The target is a DUF1844 domain-containing protein from Alphaproteobacteria.

Target sequence: MSPDSSNEPVDVRLTADEALVLFDLLSRWTEGADVARPTPEMFETSAEPIALVGLLSQLQKQLVAPFERDFAEQVDRARARLMASYGEDFQLGA

Starting nanobody, numbered sequentially along the chain: QVQLVESGGGLVQAGDSLRLSCAASGLTSSLLLMGWFRQAPGREREFVASIDWKRGSSYGTDSVKGRFAISRDNAKNTMYLQMNSLKPEDTAVYYCAAVLRDSSGRTSSYWGQGTQVTVSS

Here is the predicted structure of the unmutated complex.
């Protein structure tokens, strides 16, 4: 890949469960005062939250599930499946 | 109670334009997303376009890309779909849908009654 193509898009595959949980998380972080969100010192620079908003944008373009009547239940099930696979006490860096 | 009311449908000829509106009222929590879906006779309802309410970023399915444009007026809680270069295959009932999120993070979806768009050749 040449330097002139550094902005070439990168395709990423997520499972349906990962996509639902990430959409739910990132949309909560961008809305409402009642939601805890990362403090600025958790990031090296603002480039990191900028990239997260970019990911949210891509998820919005690909997901119609948020319009489904049972979306909240779908998210709950997706969370349960991920925790069953990786452990309920899973933590980053553990 | 949350209500979504579509308007602007009608009978037009191929190549014409229409503008659909969807007014949301009775909102109990924040709008997260709004979108347009359509259902042609004998077919399943399909996604057309959506817009993130706070940021205004939007997406349209491939079959309408370049021809349809979604927009919103935050002050009026109203979404629009500008439909240009209409084709007979765009004939369908068009539904407005909205996703709201309450302060606990729970989402709910709401749907309008639909408005008929008929494109004759």
């Amino acid at each position: 890949m040449s330097p002139d193509s550094s902005n070439e898009p990168v395709d990423v595959r997520l499972t349906a469960d990962e996509a639902l949980v990430l959409f739910d998380l990132l949309s909560r972080w961008t809305e409402g005062a009642d939601v805890a969100r990362p403090t600025p010192e958790m990031f090296e620079t603002s480039a990191e939250p900028i990239a997260l908003v970019g990911l949210l944008s891509q998820l919005q373009k690909q997901l119609v599930a948020p319009f489904e009547r049972d979306f909240a239940e779908q998210v709950d099930r997706a969370r349960a499946r991920l925790m069953a696979s990786y452990g309920e006490d899973f933590q980053l860096g553990a | 109670q949350v209500q979504l009311v579509e308007s602007g449908g009608g009978l037009v000829q191929a190549g014409d334009s229409l503008r659909l509106s969807c007014a949301a009222s009775g909102l109990t929590s924040s709008l997260l997303l709004m979108g347009w879906f359509r259902q042609a006779p004998g077919r399943e309802r399909e996604f057309v376009a959506s817009i993130d309410w706070k940021r205004g970023s939007s997406y349209g399915t491939d079959s309408v890309k370049g021809r349809f444009a979604i927009s919103r007026d935050n002050a009026k809680n109203t979404m629009y779909l500008q439909m240009n270069s209409l084709k007979p295959e765009d004939t369908a009932v068009y539904y407005c849908a909205a996703v709201l999120r309450d302060s606990s993070g729970r989402t709910s979806s709401y749907w309008g009654q639909g408005t008929q768009v008929t494109v004759s050749s």

All structures and outcomes here come from a model's predictions, not from measurements.

Each trial mutates the parent, the best design so far. The first combines L32Y, S57I and R106K. The binder's Leu32, in CDR1, lies against target Phe23 and Glu31, while its Ser57 and Arg106 only graze the target. The set is predicted to be harmless but no help, so the parent stays. Tyr32 adds contact with target Ser27, but the binder's Arg101 loses a salt bridge to Asp24. Gains and losses may cancel.

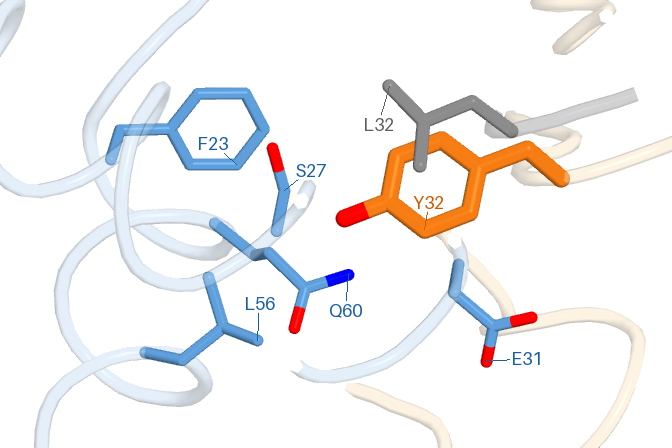
L32Y, with the old side chain in gray, the new one in orange, and target Phe23, Ser27, Glu31 and Gln60 in blue. Throughout, dashed lines are the polar contacts of just the one model drawn; only those that persist from model to model count as bonds in the text.

Trial 2 makes A97T in CDR3, where alanine rests on target Phe67. The mutation is computed to be neutral and is not kept. Threonine touches the same ring, and the binder's Val99 loses contact with Pro66. A slightly larger residue apparently fits but adds nothing.

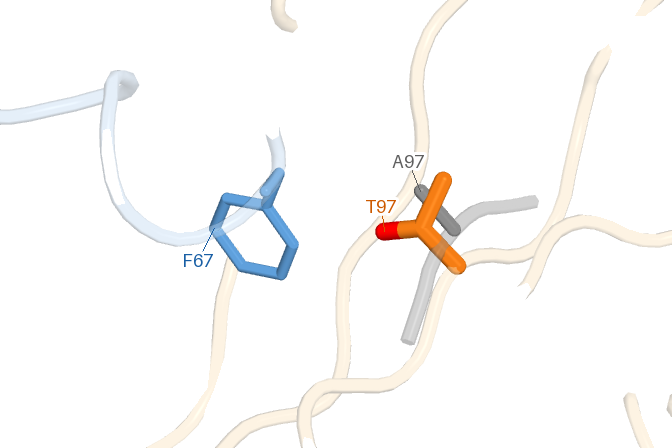
A97T beside target Phe67.

Trial 3 is G35Y, at a CDR1 glycine that just brushes target Phe67. The variant is far less likely to bind, by the model, and is discarded. No reliable binding arrangement emerges. Glycine has no side chain, and a tyrosine probably fills space that Phe67 needs.

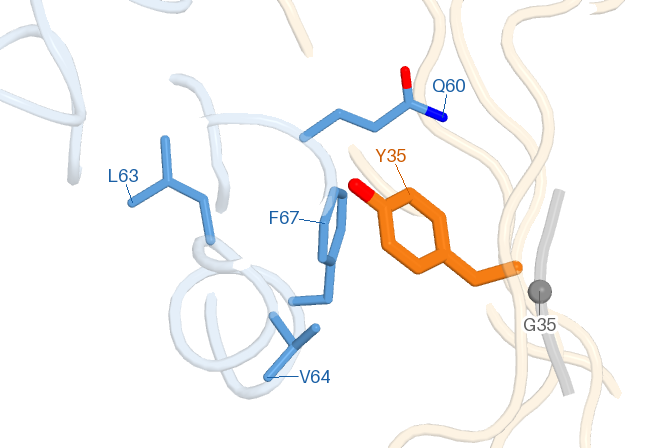
G35Y with target Gln60, Leu63, Val64 and Phe67.

Trial 4 pairs L32Y with Y59H. Leu32 touches target Phe23 and Glu31, and Tyr59, in CDR2, leans on target Lys61. The pair outperforms the parent in silico and is carried forward. Tyr32 reaches Ser27 and hydrogen-bonds to Gln60, while His59 adds a hydrogen bond to the Lys61 backbone. The binder's Arg55 also forms a salt bridge with Glu31. These polar links plausibly help, though neither mutation is tested alone here.

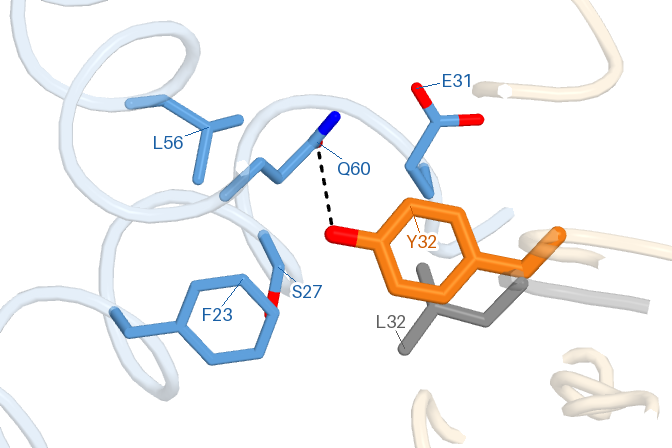
L32Y among target Phe23, Ser27, Glu31 and Gln60.

Trial 5 brings Y32R, A97V and G105P. Tyr32 spans target Phe23, Ser27, Glu31 and Gln60, Ala97 meets Phe67, and Gly105, in CDR3, skims Arg28 and Val35. The combination is computed to be strongly unfavorable and is dropped. Arg32 still reaches Ser27 and Glu31 but gives up Phe23 and Gln60. The lost aromatic packing, a branched valine beside Phe67 or a proline constraining the loop could each be responsible.

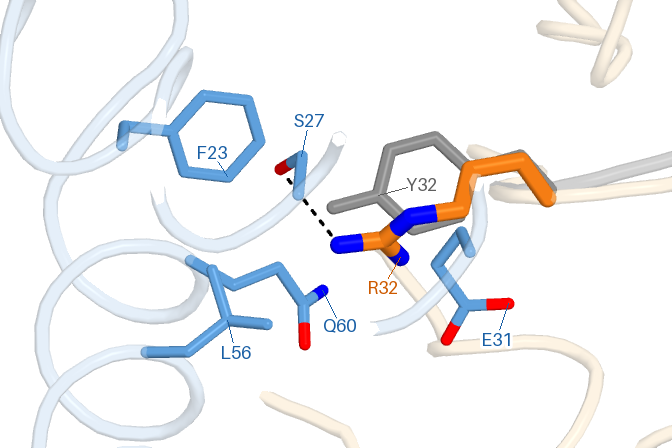
Y32R near target Phe23, Ser27, Glu31 and Gln60.

Trial 6 makes T107W, at a CDR3 threonine that hardly reaches target Phe71. This is predicted to be helpful, and the variant becomes the parent. Trp107 packs against Phe23, Ser27, Phe71 and Ala72 and hydrogen-bonds to Asp24. The gain belongs to this one mutation, probably because the broad indole covers an underused hydrophobic patch while offering its NH to an acidic neighbor.

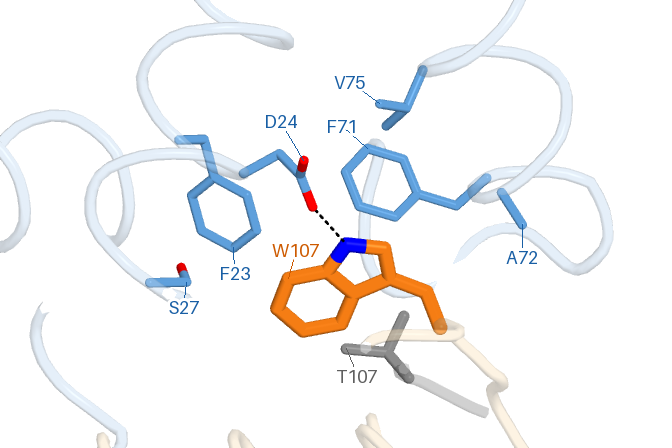
T107W with target Phe23, Asp24, Ser27, Phe71 and Ala72.

Trial 7 tries S30N in CDR1, where serine has no lasting contact with the target. The model finds binding about equally likely, and the parent stands. Asparagine makes no steady contact either, as expected of a position outside the interface.

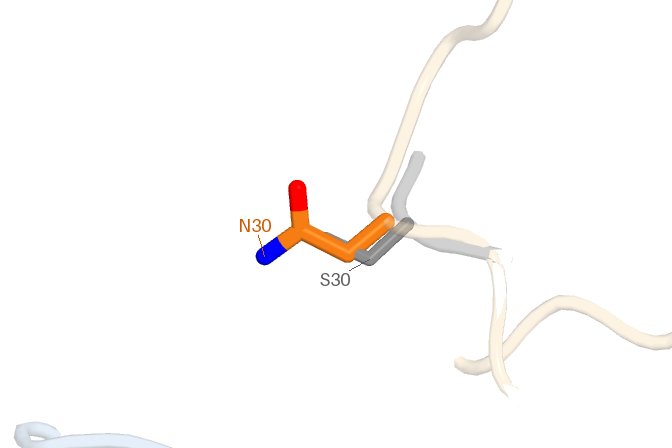
S30N, with no target residue near enough to draw.

Trial 8 combines Y32E and R106Y. Tyr32 now hydrogen-bonds to both Ser27 and Gln60 of the target, and Arg106, in CDR3, touches Ala72 and forms salt bridges with Glu73 and Asp76. The variant underperforms in silico and is set aside. Glu32 loses the tyrosine's contacts and puts a negative charge beside target Glu31, while Tyr106 retains only Ala72. Both changes seem poorly suited to these acidic surroundings.

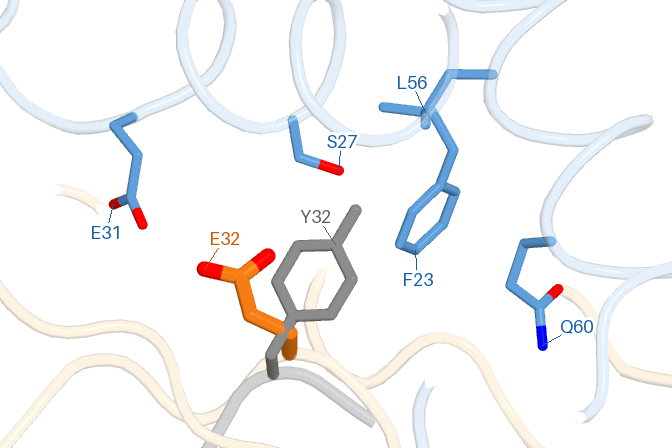
Y32E near target Phe23, Ser27, Glu31 and Gln60.

Trial 9 is the reversion H59Y, replacing the histidine that touches target Lys61 and bonds to its backbone. It is predicted to be harmless, without any gain, so His59 remains. Tyrosine keeps the packing but not the hydrogen bond. That bond therefore seems dispensable here, which hints that Tyr32 matters more in trial 4.

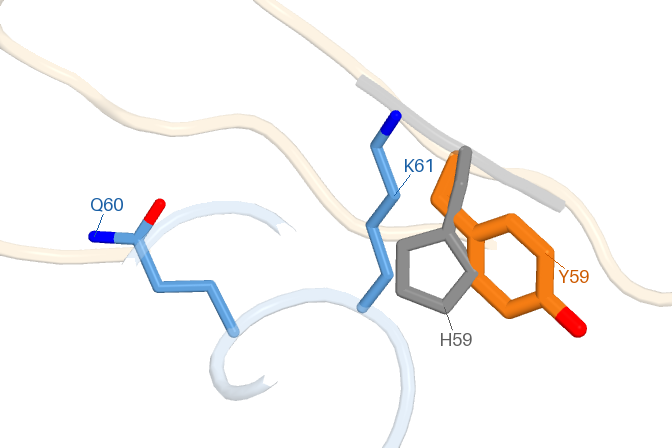
H59Y beside target Gln60 and Lys61.

Trial 10 joins L33F and G105E. Leu33, in CDR1, sits on target Phe67, and Gly105 is at the fringe of Asp24. Together they are computed to be unfavorable, and neither is kept. Phe33 contacts Phe23 and Gln60 instead of Phe67, and Glu105 finds no stable partner. The binder's Tyr32 loses Phe23 and both hydrogen bonds, suggesting that the new ring competes with its neighbor.

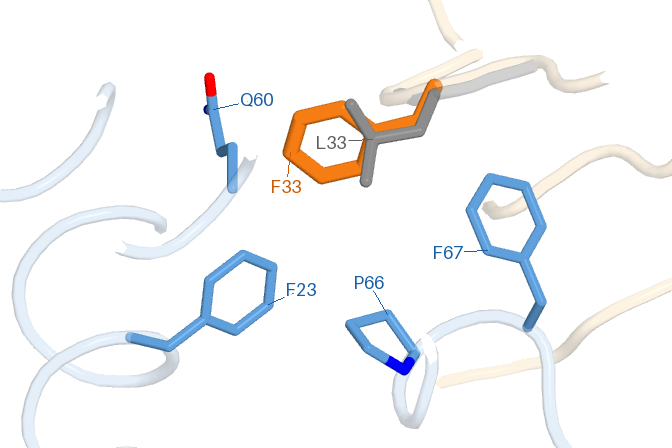
L33F with target Phe23, Gln60, Pro66 and Phe67.

Trial 11 makes G105Y at the same glycine near target Asp24. The variant performs about like the parent in silico and is not adopted. Tyr105 hydrogen-bonds to Asp34 in a target loop. Such a peripheral bond may be worth little more than the bonds to water it replaces.

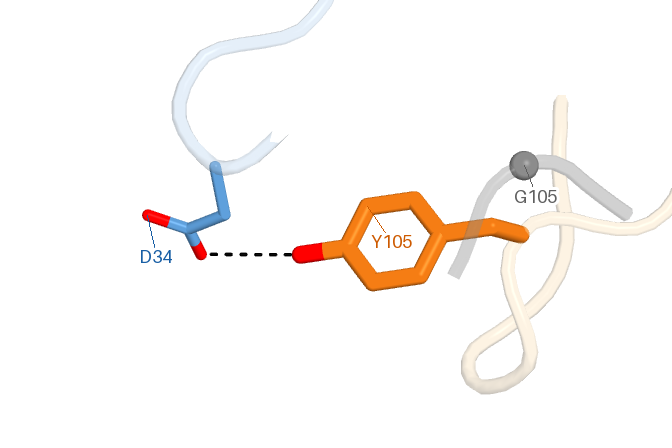
G105Y beside target Asp34.

Trial 12 introduces L33W, R55F and A98I. Leu33 contacts target Phe67, Arg55 in CDR2 only brushes Val53 and Gln60 in this parent, and Ala98 in CDR3 has no steady partner. The trio is predicted to be very harmful and is dropped. Trp33 touches Phe23, Gln60, Pro66 and Phe67, but the binder's Tyr32 loses Phe23 and Ser27. Phe55 and Ile98 contribute little contact. A large ring at 33 again appears to displace Tyr32, although the other mutations may share the blame.

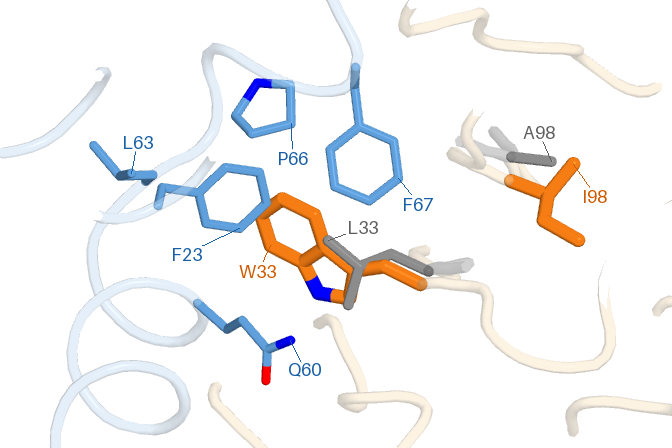
L33W and A98I with target Phe23, Gln60, Pro66 and Phe67.

Trial 13 pairs Y32F with V99F. Tyr32 packs on target Phe23, Ser27 and Glu31 and bonds to Ser27 and Gln60, while Val99, in CDR3, covers Pro66 and Phe67. The result is less likely to bind, by the model, so the parent stays. Phe99 extends to Phe23 and Phe71, but Phe32 loses Phe23 and, lacking a hydroxyl, both hydrogen bonds. Either the missing hydroxyl or crowding between rings could explain the decline.

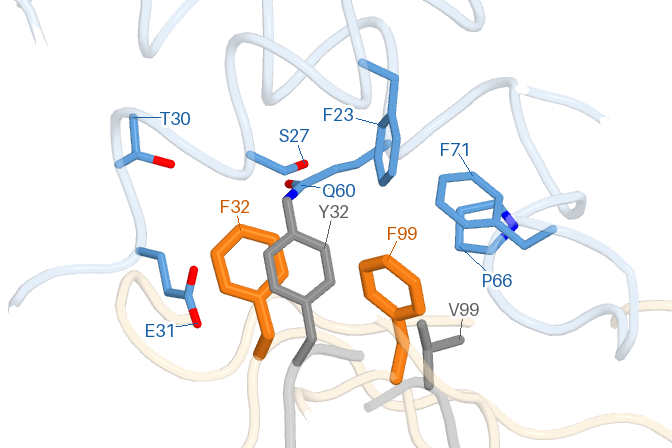
Y32F and V99F with target Phe23, Ser27, Glu31, Gln60, Pro66 and Phe71.

Trial 14 makes A97Y at the alanine facing target Phe67. It underperforms by a wide margin in silico and is discarded. Tyr97 still touches only Phe67, and the binder's Arg106 loses its salt bridge to Asp76. The contacts hardly explain so large a drop, but the space may fit only small residues.

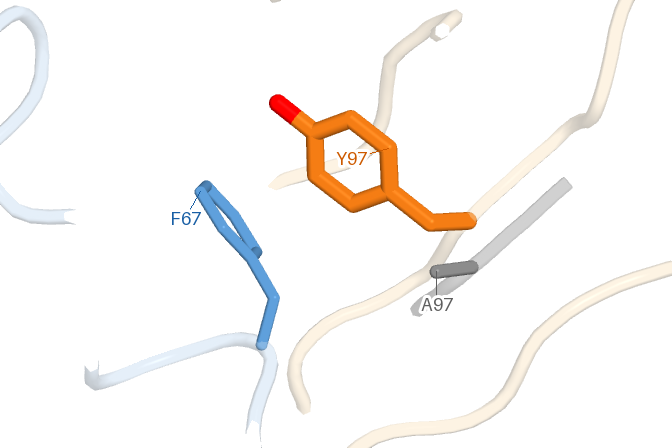
A97Y beside target Phe67.

Trial 15 is H59K, again at the histidine bonded to the backbone of target Lys61. The mutation is computed to be unfavorable and is not retained. Lys59 hydrogen-bonds to the backbones of Gln60, Lys61 and Leu63, so a contact tally would mislead. Since histidine and tyrosine both serve, the site may prefer a ring to a flexible positive chain beside Lys61.

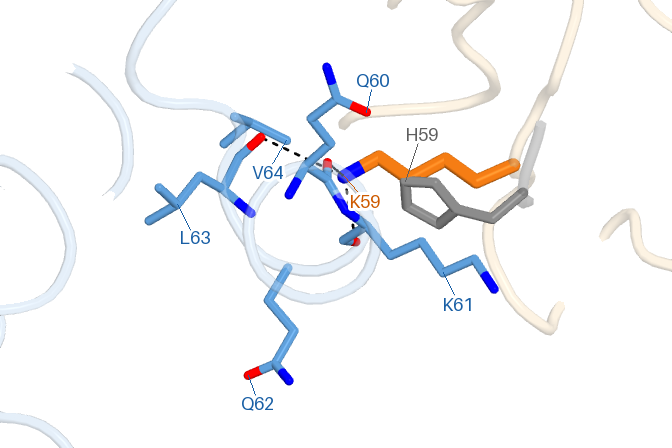
H59K along target Gln60, Lys61 and Leu63.

Trial 16 combines L31I, R101L and S109Q. Leu31, in CDR1, has no regular target contact. In CDR3, Arg101 lies against the like-charged target Arg28, and Ser109 touches Phe67 and bonds to the backbones of Phe67 and Glu68. The set is predicted to be helpful, and all three enter the parent. Leu101 packs on Ser27, Arg28 and Glu31 without repulsion. Gln109 bonds to the Pro66 backbone and lies along Phe67, Glu68 and Arg69, while Ile31 stays clear of the target. Charge relief and wider packing are plausible causes, but cannot be separated.

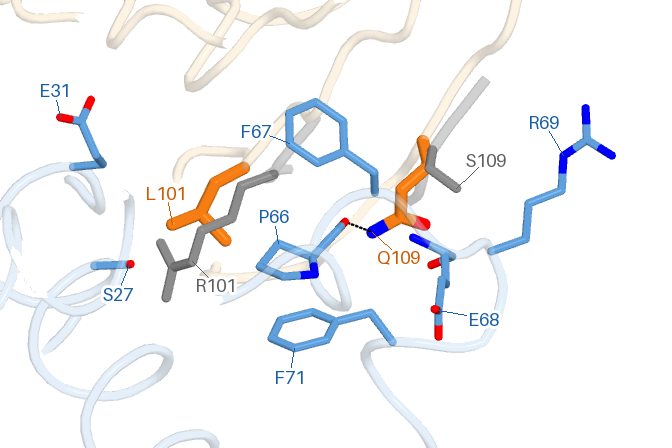
R101L and S109Q with target Ser27, Glu31, Pro66, Phe67, Glu68 and Arg69.

Trial 17 repeats S30N on the new parent, whose Ser30 still has no steady target partner. Once more the change is computed to be neutral and is left out. Asn30 also stays out of the interface.

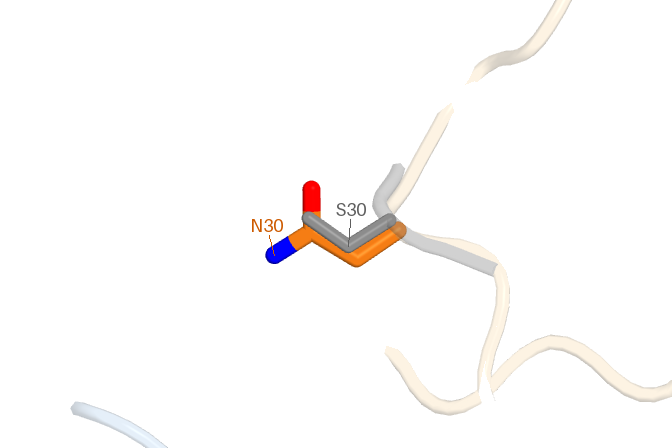
S30N, with no target residue within drawing range.

Trial 18 brings Y32H, R55G and H59Y. Tyr32 holds target Phe23, Ser27, Glu31 and Gln60, Arg55 now forms a salt bridge with Glu31, and His59 meets Lys61. The model rates this variant less likely to bind, and it is dropped. His32 bonds to Ser27 and Glu31 but misses Phe23 and Gln60. Gly55 and Tyr59 make no steady contact, and the binder's Lys54 also loses its salt bridge to Glu31. Because H59Y alone is neutral on an earlier parent, the other two mutations are the likelier causes.

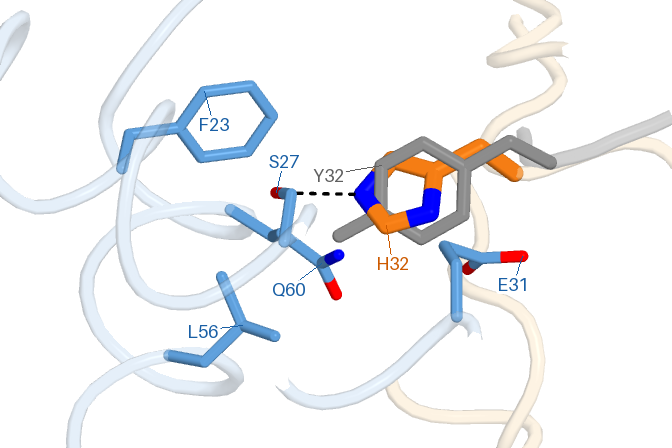
Y32H near target Phe23, Ser27, Glu31 and Gln60.

Trial 19 makes A97F, where alanine still rests on target Phe67. It is predicted to be harmful and is not kept. Phe97 touches Phe67, but the binder's framework Trp111 no longer packs on it. With threonine tolerated and both aromatic rings disfavored, size is the likely limit.

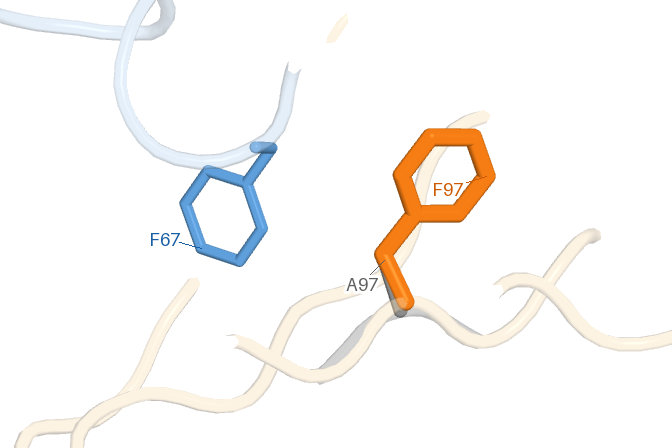
A97F beside target Phe67.

The best design is the product of trial 16, carrying L31I, L32Y, Y59H, R101L, T107W and S109Q. It far outperforms the starting nanobody in silico, and its interface is predicted with confidence.

Final sequence: QVQLVESGGGLVQAGDSLRLSCAASGLTSSIYLMGWFRQAPGREREFVASIDWKRGSSHGTDSVKGRFAISRDNAKNTMYLQMNSLKPEDTAVYYCAAVLLDSSGRWSQYWGQGTQVTVSS

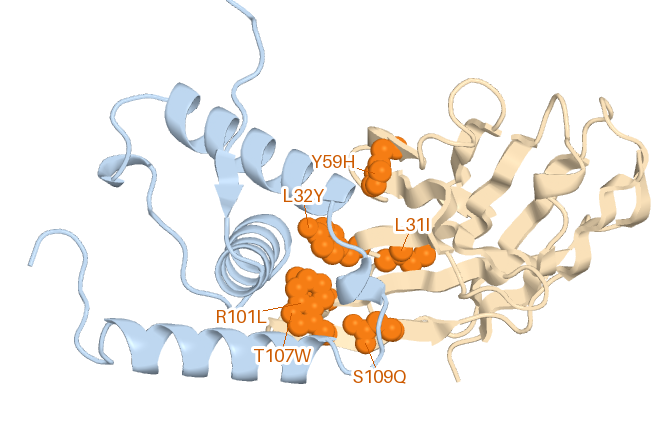
The whole final complex, with the target in pale blue, the binder in pale orange and the side chains changed from the start as orange spheres.

The predictions favor a snug hydrophobic pocket for target Phe67, lined by the binder's Leu33, Phe37, Ser50, Ala97, Val99 and Trp111, with framework Phe37 and Phe47 covering target Val64. Binder position 35 is best left as glycine and 97 kept small. Variants with aromatic rings at 33 or 99 also fare worse, though always alongside other mutations.

Around target Phe23, the model favors rings that can also hydrogen-bond: Trp107, reaching Phe71 and Asp24, and Tyr32, reaching Ser27 and Gln60. At the edges, the favored design places Lys54 and Arg55 by target Glu31, an uncharged Leu101 by Arg28, Gln109 along Pro66 to Arg69, and histidine at 59 by Lys61, where tyrosine does about as well. The predictions argue against like charges beside target Glu31, Arg28 or Lys61, and against bulk that gains contacts by displacing a well-placed neighbor.